Q: What is the target?

A: A DUF3168 domain-containing protein from Sphingomonas, or possibly one domain of it.

Q: Its sequence is MSAGAVLYAATLAHLRRRTRVFAAPPLRAAMPRVTLDDPMLGAADASGVSGRVGTIAVTYTDVGEQPERLRALIVAVETAMETMPADLGAEGWRLAGLRLARSRLVRGKAEHWIGTSTFAVRMFRIN

The 65-residue minibinder starts as MIKIEKILKMKNYYEVKLDKDNTVLYQKHKGKKKSKVLLLGEPYYTEEEKKEIVKLVRKRVKELQ

Predicted starting complex, target first:
Amino acid sequence: MSAGAVLYAATLAHLRRRTRVFAAPPLRAAMPRVTLDDPMLGAADASGVSGRVGTIAVTYTDVGEQPERLRALIVAVETAMETMPADLGAEGWRLAGLRLARSRLVRGKAEHWIGTSTFAVRMFRIN
Amino acid sequence: MIKIEKILKMKNYYEVKLDKDNTVLYQKHKGKKKSKVLLLGEPYYTEEEKKEIVKLVRKRVKELQ
């Protein structure tokens, strides 16, 4: 199991205890929708330690004249991420840091709204 | 000013939580070899601050031993 898969599974489980989060869009779109995107990680290894640094993101979509439901979901998710456990639950991976790097909400076509919370993440495993 | 918020003693190393929810590692060597402080690619501190972190972490872990 890759470091990214471990992070993804731990994050998905953590968020699902607090809000409805989809791993992939359902066949029929249910709005509002919160989706956990795959992590983007690079190596940051040190002697005796496997390290990974990068990002994990949450994407929010809704329709409507105003994005009030999305604003509530963004706050809920960003708050839940502050309590991510250090133990990621598999293969000895642990969280070294997780921080909100960017929060964005934009209007698309046809009253669609798209939000993104991007978190900078650092994780490690002792070899 | 860099602060250590928490130190967790693990089996063969210490996890040292700094301010801003940022963790670094202290690896203990057997015998008299130097300890290592691993920053794990952290991007939030300047090079001067990183040197300060290494010094502070070594001092604080030494005080626990």

Where is the site?

A: On target strands bearing Val49, Arg94, Ala96, Arg99, Arg122, Phe124 and Ile126, and a loop around Ala46. All structures and binding changes here are computed, with no measurement to confirm them.

Q: The first step mutates binder Lys20 to Asp and Gly41 to Ala. What happens?

A: It ranks worse. Loop residue 20 loses its backbone hydrogen bond to target Arg99. Ala41 packs against target Arg122, but binder Leu39 and Glu42 let go of that arginine. Either mutation could be responsible.

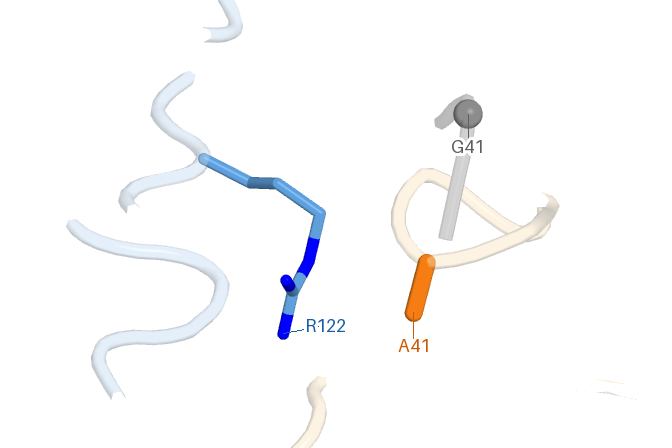
Gly41 to Ala near target Arg122, with the old binder overlaid on the new pose (old side chains gray, new orange, target blue). The close-ups each come from a single predicted structure, whose polar contacts are dashed; only those that persist from model to model count as bonds in the text.

Q: What about Asp21 to Asn?

A: The mutation is predicted to be neutral. Both loop residues only graze target Ala96, Gly97 and Leu98, so the charge seems unimportant here.

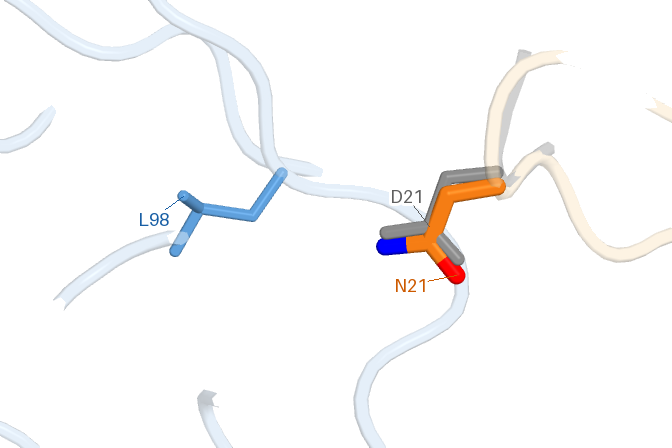
Asp21 to Asn beside target Leu98.

Q: And Met10 to Tyr?

A: The ranking hardly moves. This loop methionine skims target Arg94, whereas tyrosine rests on target Ile126. Gains and losses elsewhere may cancel, as binder Tyr13 trades target Phe124 for Ser47 and Val49.

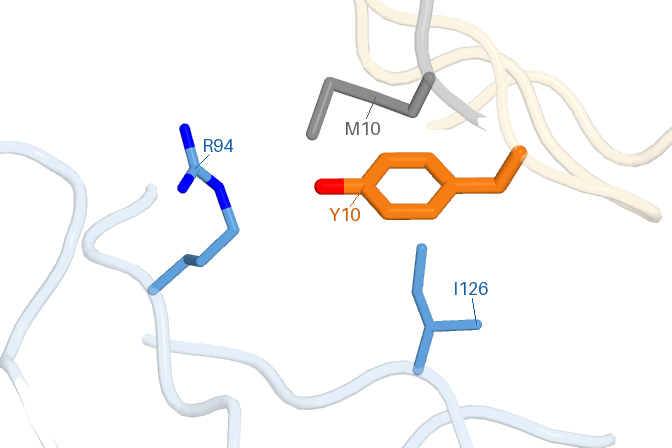
Met10 to Tyr with target Arg94 and Ile126.

Q: Leu39 to Trp, in the fourth strand?

A: The predicted effect is negative. The backbone hydrogen bond to target Arg122 survives, but the larger ring adds no contact, and binder Glu42 leaves Arg122.

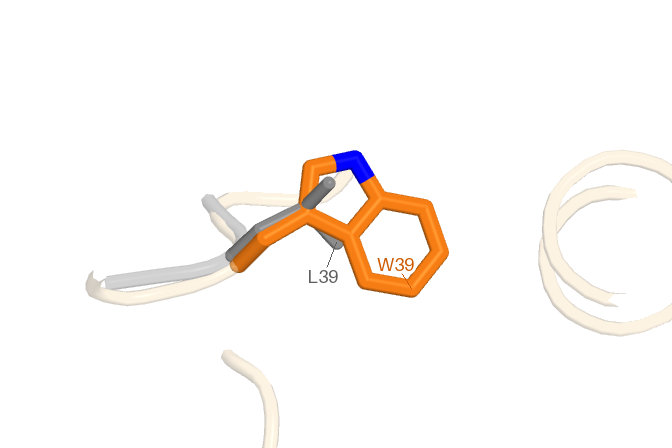
Leu39 to Trp, with no target residue close enough to draw.

Q: What about Met10 to Arg, Gln27 to Met and Leu38 to Lys together?

A: They rank far worse, with no reliable placement of the binder. Leu38 lies against target Ala46 and Val49 in the baseline, a nonpolar patch that may suit lysine poorly, but no mutation can be singled out.

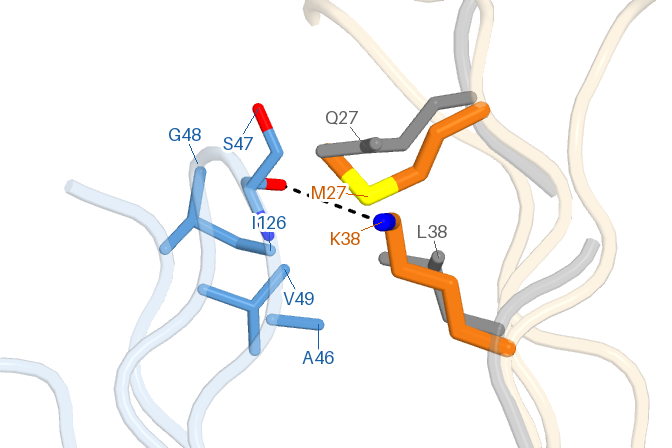
Leu38 to Lys and Gln27 to Met near target Ala46, Ser47, Gly48, Val49 and Ile126.

Q: Asp21 to Glu with Gln27 to Tyr?

A: The pair is predicted to strengthen binding and becomes the baseline. Both old residues merely brush the target. The longer Glu21 reaches a salt bridge with target Arg99, while Tyr27, in the third strand, covers target Val49 and hydrogen-bonds to the Ser47 backbone. Either could help, despite hydrogen bonds lost to target Ala96 and Arg122.

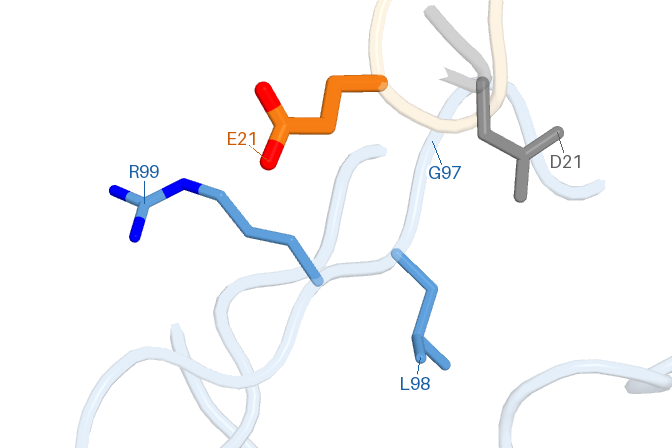
Asp21 to Glu beside target Gly97, Leu98 and Arg99.

Q: From there, Glu21 to Trp and Thr23 to Trp?

A: The design ranks far worse. Trp21 gives up the salt bridge and spreads across target Gly97 to Arg99 and Ala120 to Arg122. Trp23 keeps threonine's contacts with target Ala96, while binder Lys17 loses its bond to the target Leu95 backbone. The bulky rings may crowd the interface.

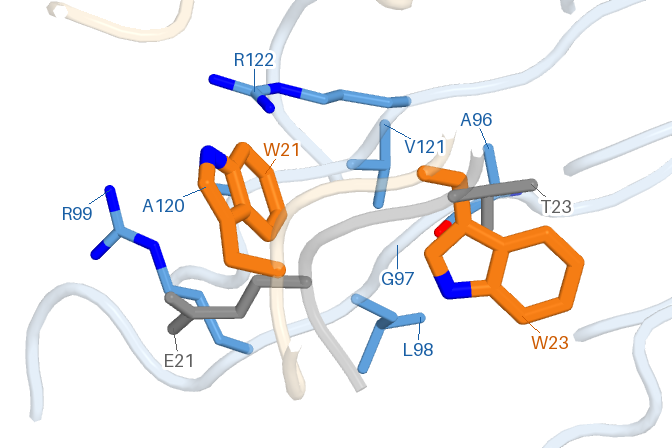
Glu21 to Trp and Thr23 to Trp against target Ala96 to Arg99 and Ala120 to Arg122.

Q: Ile53 to Ala, in the helix?

A: It is predicted to be beneficial and is carried forward. Neither residue steadily touches the target, so the contacts offer no explanation.

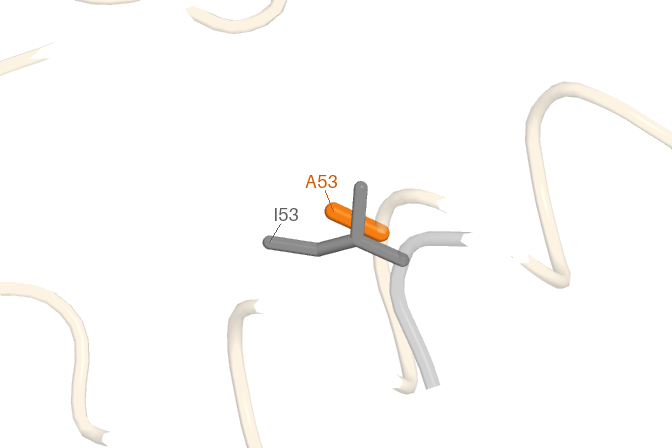
Ile53 to Ala, with no target residue close enough to draw.

Q: Glu21 to Asp, Leu38 to Asn and Glu42 to Asp?

A: The predicted effect is strongly negative. Asp21 exchanges packing on target Arg99 for a hydrogen bond to the Leu98 backbone, and Asp42 remains peripheral. Polar Asn38 scarcely reaches target Ala46 and Val49, which leucine covers. Hydrogen bonds to target Ala96 and Arg122 return, apparently without compensating.

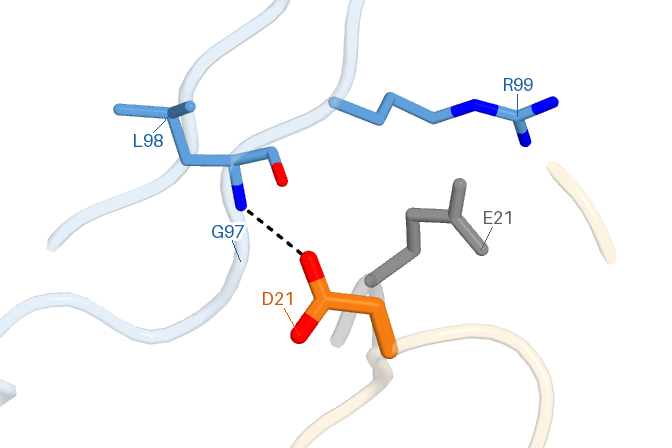
Glu21 to Asp near target Gly97, Leu98 and Arg99.

Q: Glu21 to Asn alone?

A: It ranks about level with the baseline. Asparagine also leans on target Arg99, suggesting that a negative charge is dispensable.

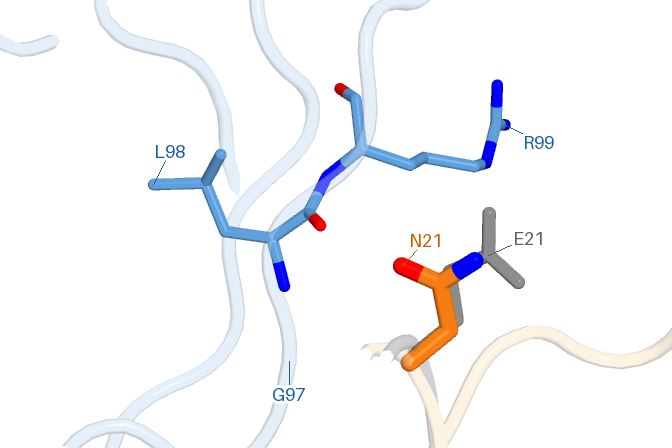
Glu21 to Asn near target Gly97, Leu98 and Arg99.

Q: And Glu21 to Asp alone?

A: This is predicted to weaken binding. Packing on target Arg99 persists, but binder Lys20 loses a salt bridge to target Glu82, and binder His29 leaves target Ser47. Aspartate and asparagine rank alike in the starting design, so the preference may depend on the surroundings.

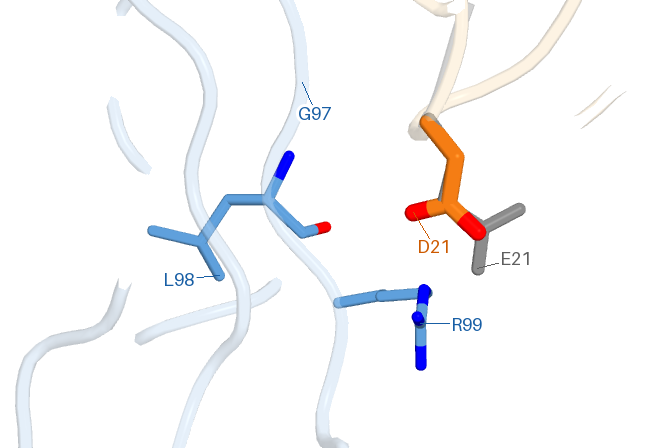
Glu21 to Asp alongside target Gly97, Leu98 and Arg99.

Q: Glu21 to Asn, Lys33 to Trp and Tyr44 to Asp?

A: This step ranks better, and all three join the baseline. Residue 21 stays on target Arg99, while positions 33 and 44 lack steady target contact before and after. Binder His29 and Lys36 gain packing on target Gly48 and Ala46 respectively, and binder Lys17 switches from the target's Leu95 backbone to Ala96. Since Asn21 alone is neutral, the other mutations may act indirectly.

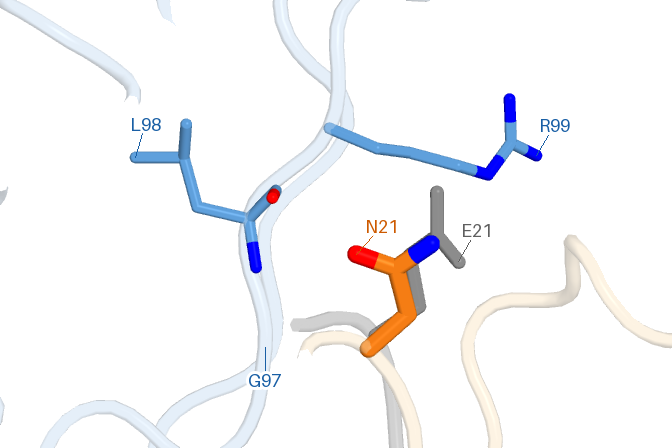
Glu21 to Asn alongside target Gly97, Leu98 and Arg99.

Q: Leu40 to Tyr?

A: It is predicted to be strongly deleterious. This loop leucine now nestles against target Gly97 to Arg99, Ala120 and Val121. Tyrosine adds hydrogen bonds to the target's Val121 and Arg122 backbone but stops packing on Leu98 and Arg99, and binder Asn21, Leu25 and Leu39 lose contacts. The ring is probably too large.

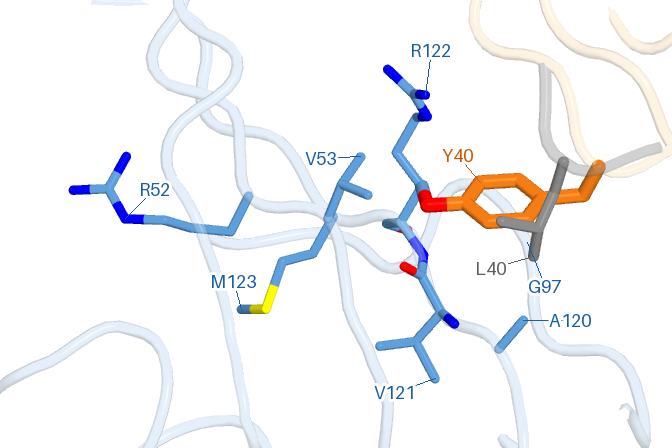
Leu40 to Tyr among target Arg52, Val53, Gly97 and Ala120 to Met123.

Q: Glu15 to Ile and Leu25 to Phe?

A: They rank far worse, and the binder's position becomes uncertain. In the baseline, these strand residues both touch target Phe124, with Glu15 salt-bridging target Arg94 and Leu25 meeting target Val49. Losing the charge pair or overfilling the patch could each matter.

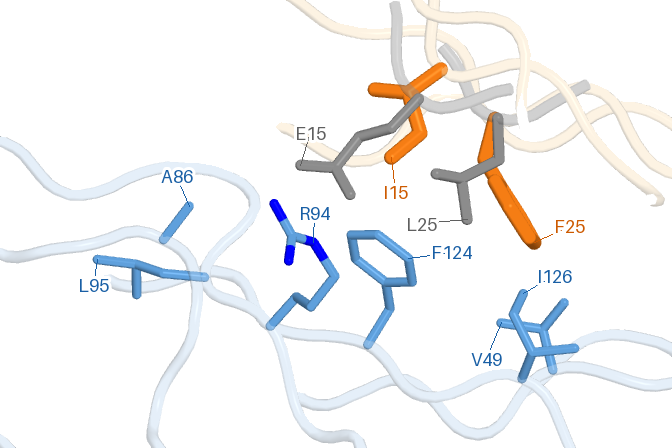
Glu15 to Ile and Leu25 to Phe near target Val49, Ala86, Arg94, Leu95, Phe124 and Ile126.

Q: Tyr27 to Asp with Leu40 to Val?

A: Predicted binding weakens sharply, and the binder shifts. Asp27 keeps neither tyrosine's hydrogen bond to target Ser47 nor its packing on Gly48, Val49 and Ile126. The shorter Val40 moves from leucine's niche to target Ala96 and Phe124. Their separate effects are unknown.

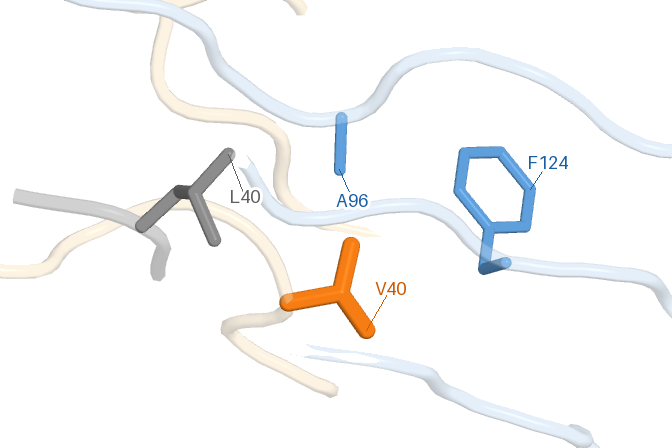
Leu40 to Val near target Ala96 and Phe124, with the old binder overlaid on the new pose.

Q: Thr23 to Leu and His29 to Tyr?

A: The pair ranks worse. Leu23 packs on target Ala96 and Phe124 but lacks threonine's hydrogen bond to the Ala96 backbone, and binder Lys17 loses its own. Tyr29 sits on target Ser47 and Gly48 as histidine does. The lost bonds are a plausible cause.

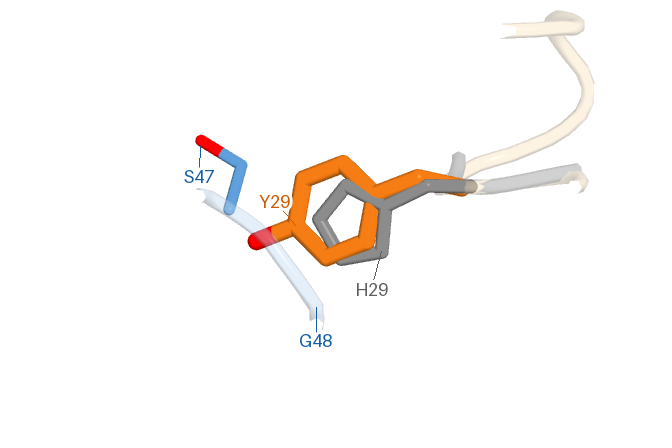
His29 to Tyr beside target Ser47 and Gly48.

Q: Which design is best overall?

A: The baseline carrying Asn21, Tyr27, Trp33, Asp44 and Ala53. It ranks far better than the start, with a confidently predicted interface.

Its sequence is MIKIEKILKMKNYYEVKLDKNNTVLYYKHKGKWKSKVLLLGEPDYTEEEKKEAVKLVRKRVKELQ

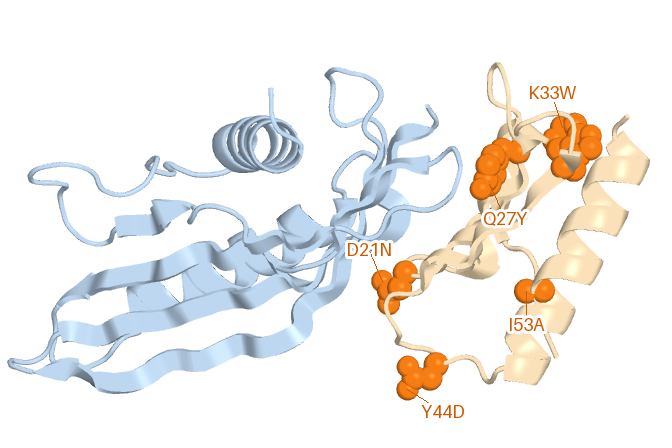
The final complex, with the target pale blue, the binder pale orange and side chains differing from the start as orange spheres.

Q: What does this target want from a binder?

A: The predictions favor nonpolar packing of moderate size, edged with polar contacts. Binder Leu40 fits between target Gly97 and Ala120, while binder Tyr13, Leu25 and Leu38 gather around target Phe124. Binder Tyr27 covers target Val49 and bonds to the Ser47 backbone. Binder Glu15 pairs with target Arg94, binder Lys17 and Thr23 bond to the target Ala96 backbone, and binder Asn21 or Glu21 rests on target Arg99.

They disfavor tyrosine at binder position 40, tryptophan at 39 and, in the improved design, aspartate at 21. Judging only from combined mutations, they also discourage polar residues at 38, bulk at 21, 23 and 25, valine at 40, and giving up Glu15 or Tyr27.